# Side-chain changes in a minibinder against an archaeal PadR-domain protein

Target, an archaeal protein containing a PadR transcription regulator N-terminal domain: MRGMLSFLIMWFLSKRPMYGEEIALELEKMKGNKPTPGTIYPALKHLQNNGLVTSKKDGRNIIYSLTEKGTTTSKKAFEYFCSMFEPVFKDCIKAKNLKKM

Starting design, a 65-residue minibinder: SNEELERKKKRALMLALELTGMSLALAIEEEELSEEEIEERKRKMRKVARELAETKMEIIEAEMQ

A model of the two together, with the target as the first chain:
Amino acid sequence: MRGMLSFLIMWFLSKRPMYGEEIALELEKMKGNKPTPGTIYPALKHLQNNGLVTSKKDGRNIIYSLTEKGTTTSKKAFEYFCSMFEPVFKDCIKAKNLKKM
Amino acid sequence: SNEELERKKKRALMLALELTGMSLALAIEEEELSEEEIEERKRKMRKVARELAETKMEIIEAEMQ
Repeated sequence: MRGMLSFLIMWFLSKRPMYGEEIALELEKMKGNKPTPGTIYPALKHLQNNGLVTSKKDGRNIIYSLTEKGTTTSKKAFEYFCSMFEPVFKDCIKAKNLKKM
Repeated sequence: SNEELERKKKRALMLALELTGMSLALAIEEEELSEEEIEERKRKMRKVARELAETKMEIIEAEMQ
């Protein structure tokens, strides 16, 4: 539910600081869920409350970035996800390819 | 059937959401957990990852028909 959205938000912010609208556009580009303002901003608030994301005014807009804790935490989260999923998926692909004529 | 394929897609989505959430939660909480607790979390995550991979392969096979 909120976990995947938070995970993806941290992934985008690990690349550079972004406005909320930019984060929404990046999520849309991935052809996954199209989060509304009613879902993306509560997720950003949750991340801020955990000390993982910070925000500051940039004119009339708010720019978000990872904190130092957020950077460390996001790297661990990405590594956990990849280490759990990637090897099993690769094994499934190998088994299917061996069945092809 | 289309209904069976849609159920598999829904299950895959739920498993993916569960795994991303578990990954982030573990990354946040690990400094407060014992090594035994961390290993139990990882074991549960590996089970979810296996179910996700198997479900995704079933969807791919069905869509290649």

The site was mostly helical and hydrophobic. Binder helix 1 ran from target Met4 and Phe7 past Phe81 to Ala77, Tyr80 and Lys76. Binder helix 2 lay along target Met84, Phe85, Val88 and Phe89, reaching Lys96. Each mutant carried one change to the running best, initially the starting design, and was compared with it. All structures and effects on binding were computed, not measured.

## 1. A49W

With A49W, recognition of the target was predicted to deteriorate. Binder Ala49, on helix 2, had sat against target Met84 and Phe85. The mutant could not be placed reliably, so a lack of room for the indole was only a plausible explanation.

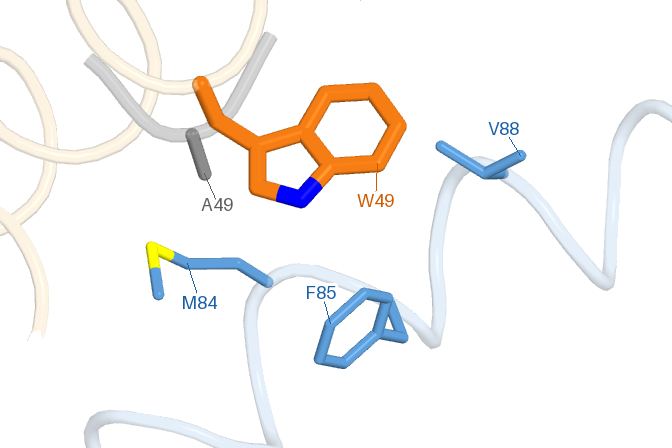
A49W, with the old side chain in gray, the new one in orange and target Met84, Phe85 and Val88 in blue. Here and below, any dashes link polar atoms that lie close in one sampled model; only those that persist from model to model count as bonds in the text.

## 2. G21H

G21H was expected to leave the binder about as able to bind the target, and was not kept. On helix 1, glycine and histidine both merely grazed target Gly3, so the added ring apparently found little to engage.

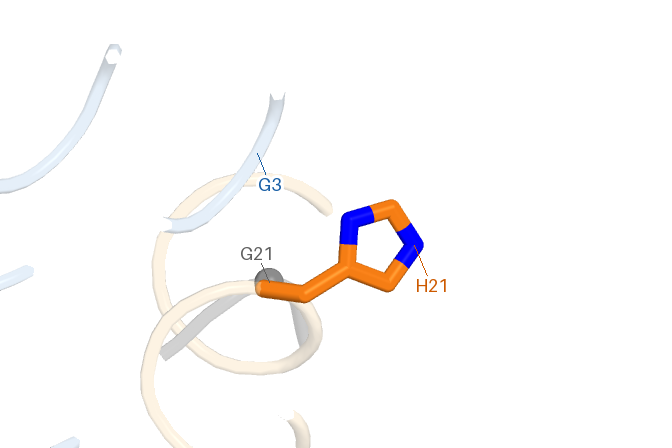
G21H beside target Gly3.

## 3. L17M

Carrying L17M, the binder formed a stronger predicted interaction and became the running best. The leucine on helix 1 had rested on target Met4, while methionine reached both Met4 and Met1. Its longer, flexible chain probably fitted these nonpolar neighbours better than branched leucine.

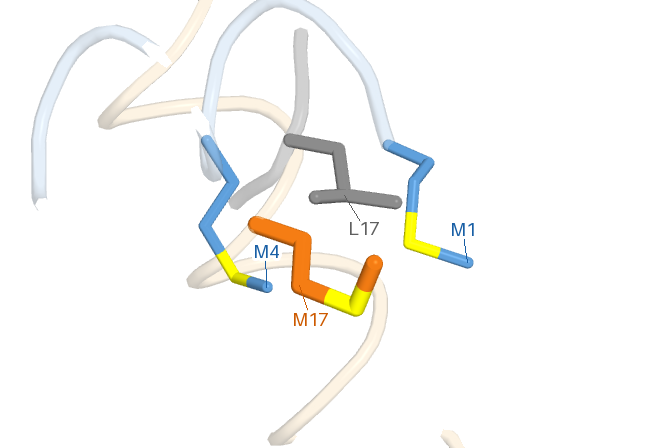
L17M with target Met1 and Met4.

## 4. L19Q

Modelled recognition deteriorated with L19Q. Binder Leu19, on helix 1, had leaned on target Phe81. Glutamine kept that contact and added Phe85, but placing a polar amide among phenyl rings likely cost more in lost hydration than the extra contact returned.

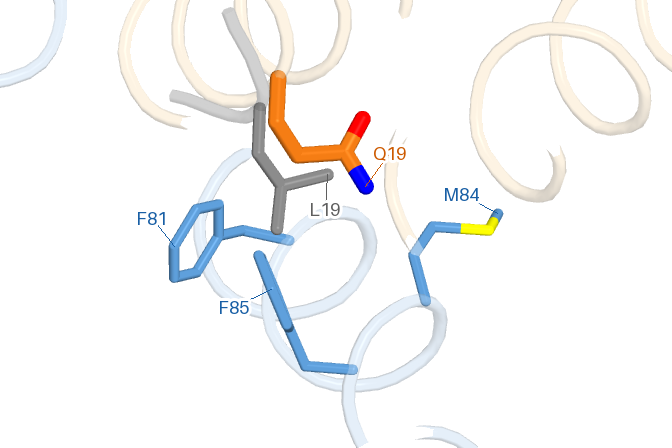
L19Q with target Phe81, Met84 and Phe85.

## 5. R50F

R50F was predicted to leave the binder far less able to bind. The arginine on helix 2 had only brushed target Val88. Phenylalanine packed against it, and binder Met57 gained target Ile93 and Lys96. These contacts did not explain the loss, though the position may prefer a flexible, charged side chain.

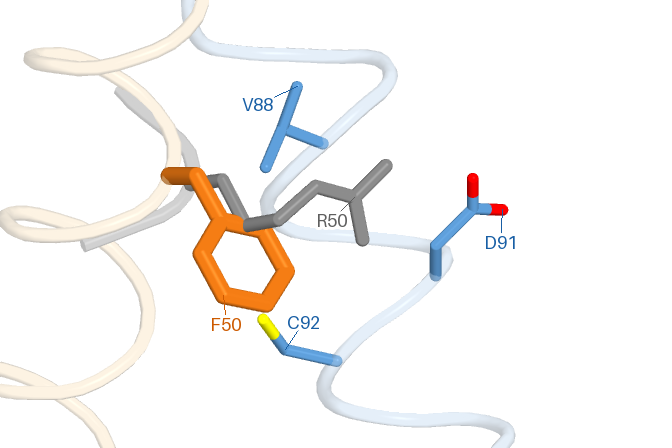
R50F with target Val88, Asp91 and Cys92.

## 6. S23T

With S23T, the computed interaction was far weaker than that of the running best. Binder Ser23, on helix 1, had lain against target Phe81 and hydrogen-bonded to its backbone. Threonine touched target Tyr80 and Phe81 but lacked that bond, perhaps because its extra methyl turned the hydroxyl away.

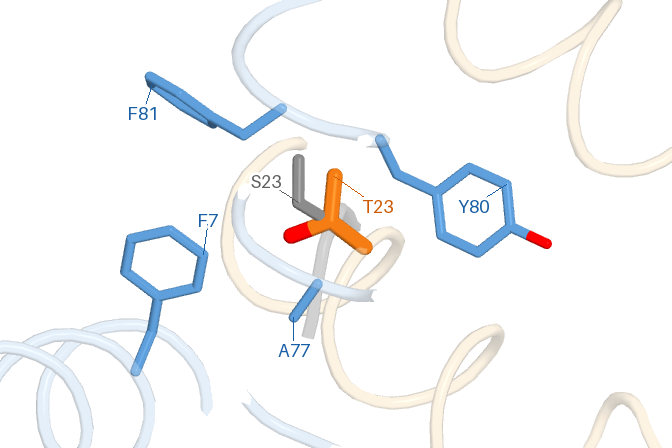
S23T with target Phe7, Ala77, Tyr80 and Phe81.

## 7. M57V

When M57V was made, predicted recognition improved, and the change joined L17M in the running best. The methionine on helix 2 had scarcely reached target Cys92, whereas valine nestled among Phe89, Cys92, Ile93 and Lys96. A compact, branched group seemed to suit this largely nonpolar patch. Elsewhere, binder Glu61 gained target Leu98, and binder Thr20 lost target Met4.

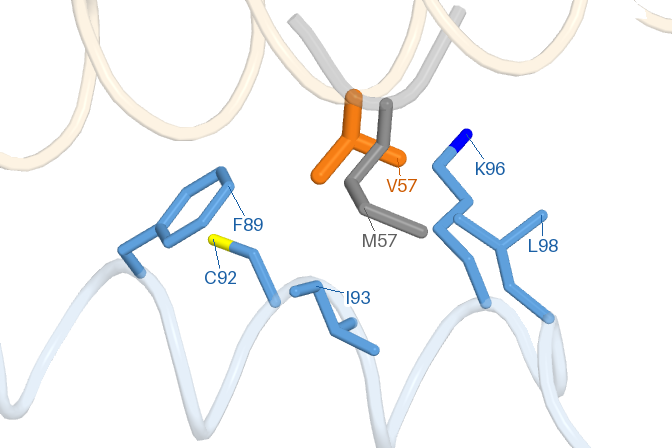
M57V with target Phe89, Cys92, Ile93, Lys96 and Leu98.

## 8. A27E

The A27E mutant was expected to be much less able to bind. Binder Ala27, on helix 1, had been tucked against target Lys76, Ala77 and Tyr80. Glutamate made a salt bridge to that lysine, but with the binder in a different pose. The ion pair apparently could not make up for alanine's close fit.

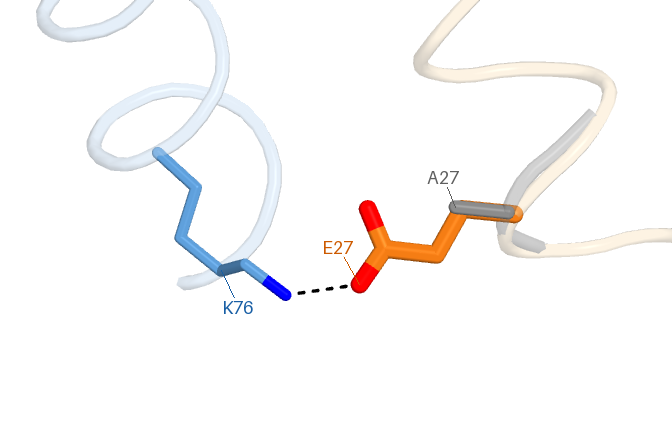
A27E with target Lys76, the old binder superimposed on the new pose.

## 9. A27Y

Carrying A27Y, the binder formed a far weaker modelled interaction. Tyrosine met target Thr73 and Lys76, giving up alanine's contacts with Ala77 and Tyr80. Other helix 1 contacts appeared, but binder Glu30 lost its salt bridge to target Lys76 and its hydrogen bond to target Tyr80. The ring's bulk probably disrupted this polar anchor.

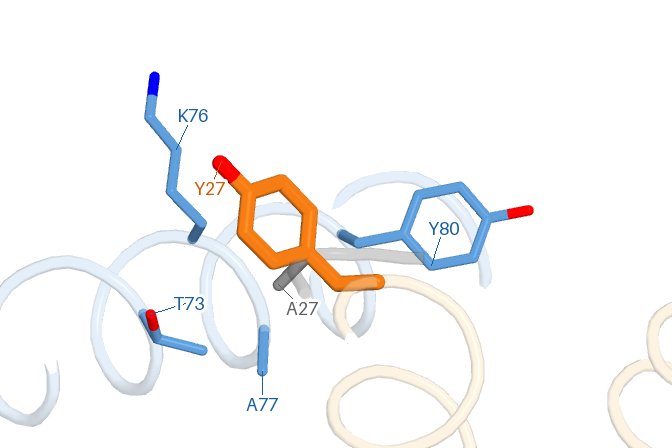
A27Y with target Thr73, Lys76, Ala77 and Tyr80.

## 10. K42F

Recognition was predicted to deteriorate with K42F. Lysine and phenylalanine both reached target Tyr80 and Met84 from helix 2, so the contacts left the result unexplained. Lysine's methylenes may already have supplied the packing while its charged tip stayed hydrated.

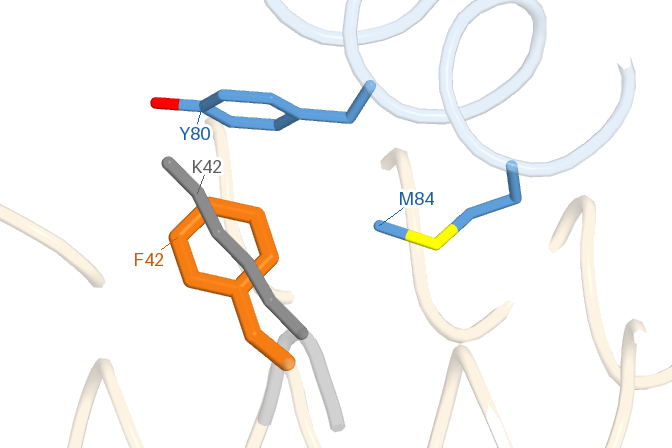
K42F with target Tyr80 and Met84.

## 11. S23W

S23W was computed to leave the binder far less able to bind. Tryptophan traded serine's hydrogen bond to target Phe81 for packing against Lys76, Ala77 and Tyr80. The pose shifted, presumably to accommodate the indole: binder Leu13, Ala16 and Met17 moved onto target Phe81, while binder Leu19, Leu24 and Leu26 lost target Phe81, Ala77 and Tyr80, respectively.

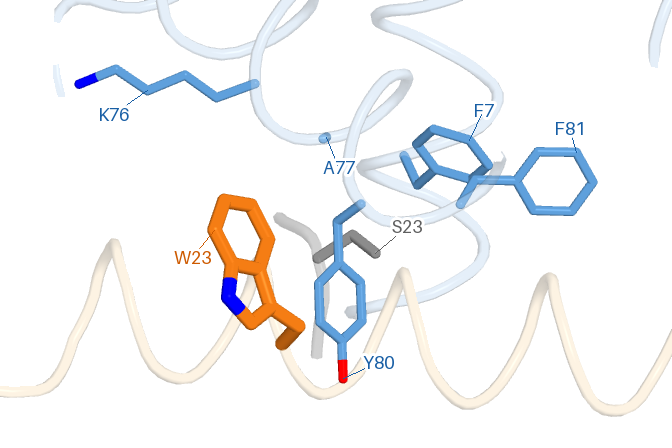
S23W with target Phe7, Lys76, Ala77, Tyr80 and Phe81.

## 12. A27R

With A27R, the predicted interaction was much weaker than that of the running best. No trustworthy arrangement of the complex emerged. Arginine was probably too large for alanine's niche against target Lys76, Ala77 and Tyr80. Since acidic, aromatic and basic replacements all fared badly, size seemed the common problem.

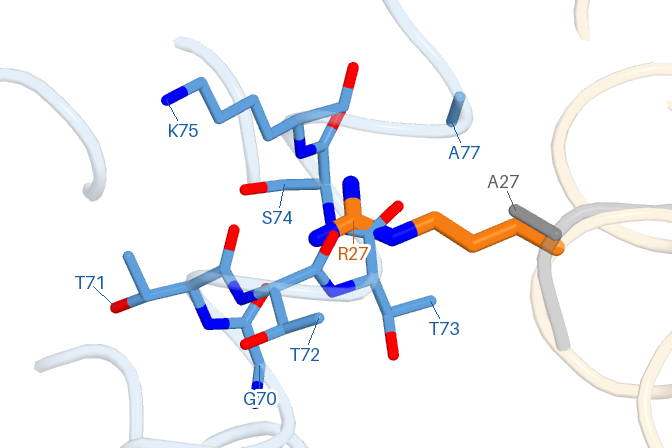
A27R superimposed on the earlier design's pose, with target Gly70, Thr71, Thr72, Thr73, Ser74, Lys75 and Ala77.

## 13. A49Y

When A49Y was made, modelled recognition deteriorated sharply. Tyrosine added target Phe85 to alanine's contact with Met84, but binder Lys42, Arg50 and Ala53 lost target Met84, Val88 and Phe89, respectively. The ring may have wedged helix 2 away, which would also fit the tryptophan result here.

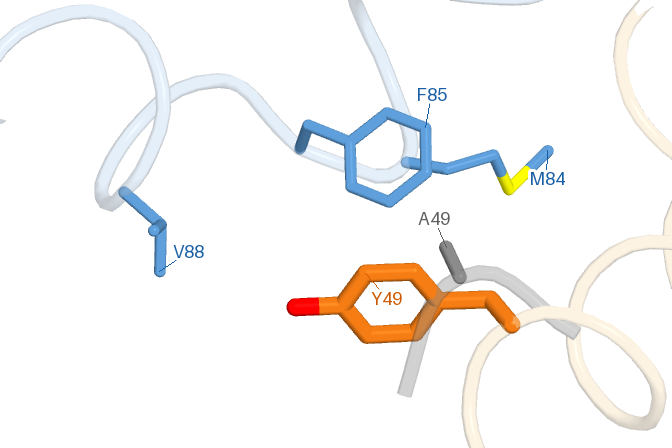
A49Y with target Met84, Phe85 and Val88.

## 14. L19V

L19V was expected to leave the binder far less able to bind. Valine kept leucine's contact with target Phe81, and binder Ala49 gained target Phe85, but binder Val57 and Glu61 lost target Phe89 and Leu98, respectively. Shortening this helix 1 side chain may have altered how helix 2 sat.

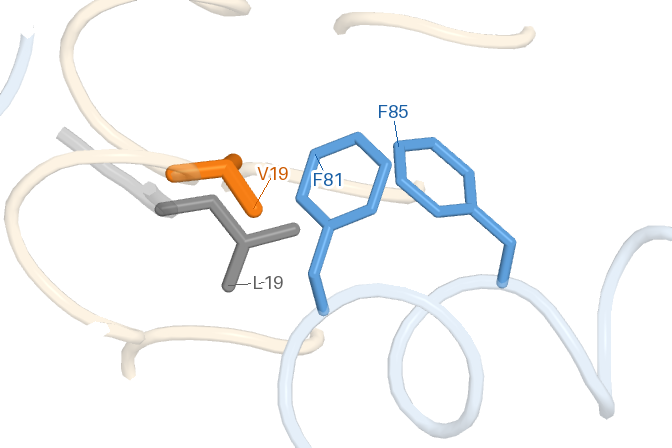
L19V with target Phe81 and Phe85.

## 15. L19A

Carrying L19A, the binder formed a far weaker computed interaction. Alanine touched target Met84 and Phe85 as well as Phe81, and binder Thr20 and Ala49 gained contacts. However, binder Lys42, Arg50 and Ala53 lost the same partners as in A49Y. Taken with glutamine and valine, this suggested that both leucine's size and its nonpolar character mattered.

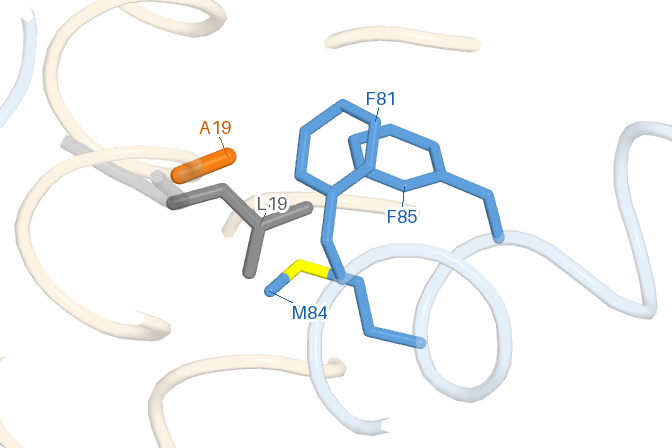
L19A with target Phe81, Met84 and Phe85.

## 16. R50K

With R50K, recognition was predicted to continue essentially unaltered, and arginine stayed. Both side chains lay against target Val88. Unlike phenylalanine, lysine preserved a flexible stem and a positive tip, which probably made it an adequate substitute.

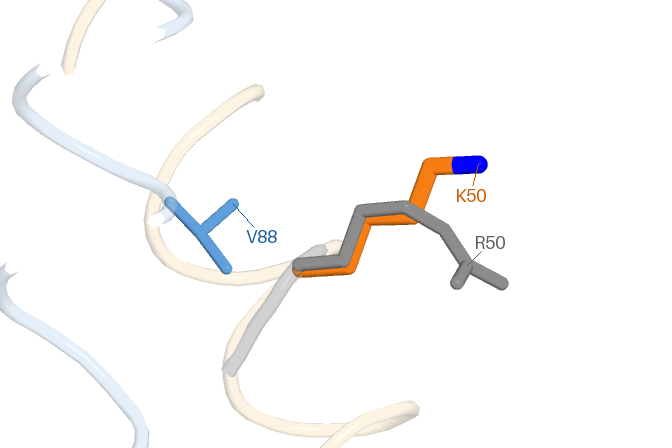
R50K beside target Val88.

## 17. T20G

T20G was predicted to leave the binder far better able to bind, and it joined L17M+M57V in the running best. The threonine on helix 1 had pressed against target Phe7 and Phe81, which glycine only skimmed. Meanwhile, binder Leu13 gained target Met30 and Lys31, and binder Met17 gained target Leu8. Removing the side chain probably let the helix settle closer.

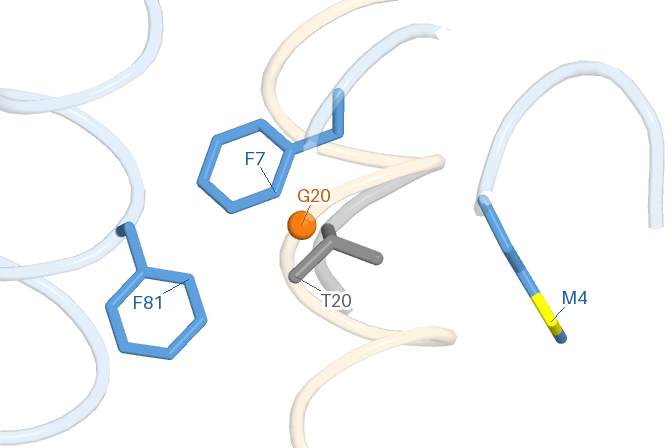
T20G with target Met4, Phe7 and Phe81.

## 18. V57Y

With V57Y, the modelled interaction was weaker than that of the running best. Tyrosine kept valine's contacts with target Cys92, Ile93 and Lys96 but lost Phe89. Binder Lys56 also lost target Phe85, although binder Met17 gained target Lys31. Like methionine, tyrosine seemed too long to sit as neatly as valine.

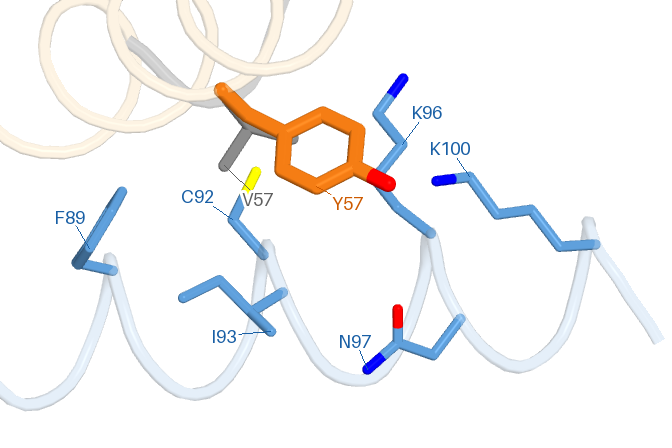
V57Y with target Phe89, Cys92, Ile93, Lys96, Asn97 and Lys100.

## 19. G21D

When G21D was made, predicted recognition remained about the same, and glycine stayed. Glycine had lightly touched target Gly3, Met4 and Phe7, and aspartate added only a glancing contact with target Arg2. As with histidine, the side chain seemed too peripheral to matter.

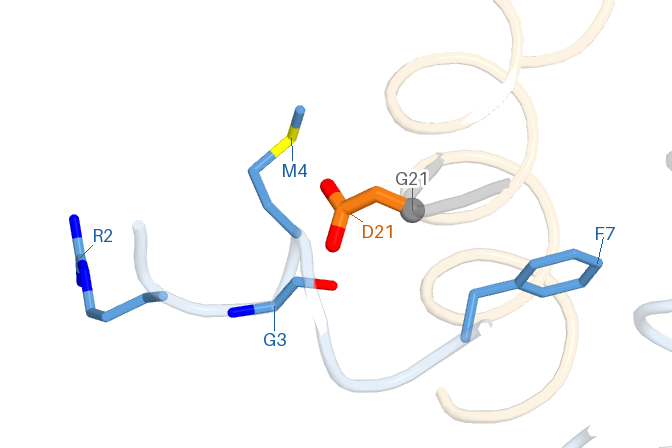
G21D with target Arg2, Gly3, Met4 and Phe7.

## The final design and what the target wants

The best design overall carried L17M+T20G+M57V. Its interface was confidently modelled, and its predicted binding was far better than that of the starting design.

Final sequence: SNEELERKKKRALMLAMELGGMSLALAIEEEELSEEEIEERKRKMRKVARELAETKVEIIEAEMQ

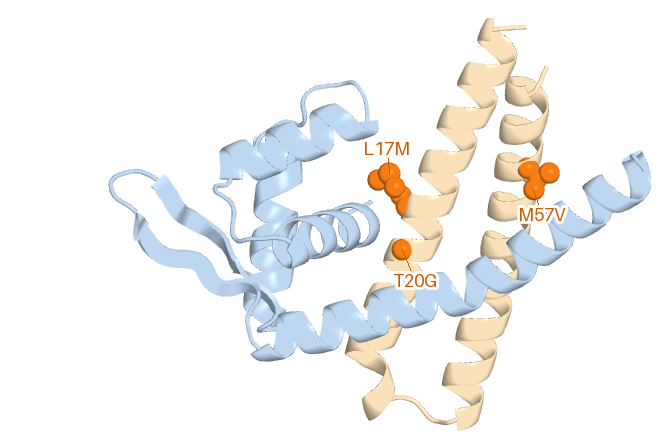
The whole final complex, with the target in pale blue, the binder in pale orange and side chains that differ from the start as orange spheres.

The predictions favored two helices lying close against the target's hydrophobic surface. On binder helix 1, that meant glycine at 20 facing target Phe7 and Phe81, serine at 23 hydrogen-bonded to the target Phe81 backbone, and alanine at 27 against target Lys76, Ala77 and Tyr80. Around these small residues, they favored flexible methionine at 17 by target Met4 and Leu8, and leucine at 19 on target Phe81. Binder Leu24 supplied further packing and Glu30 a polar anchor, though neither was varied.

On binder helix 2, the predictions favored alanine at 49 against target Met84, compact valine at 57 by target Phe89 and Ile93, and long, basic side chains over phenylalanine at 42 and 50. Across the binder, only position 21 tolerated every replacement tried. The changes to avoid were added bulk at 23, 27, 49 or 57 and a shorter or polar residue at 19, even where the new side chain picked up contacts of its own.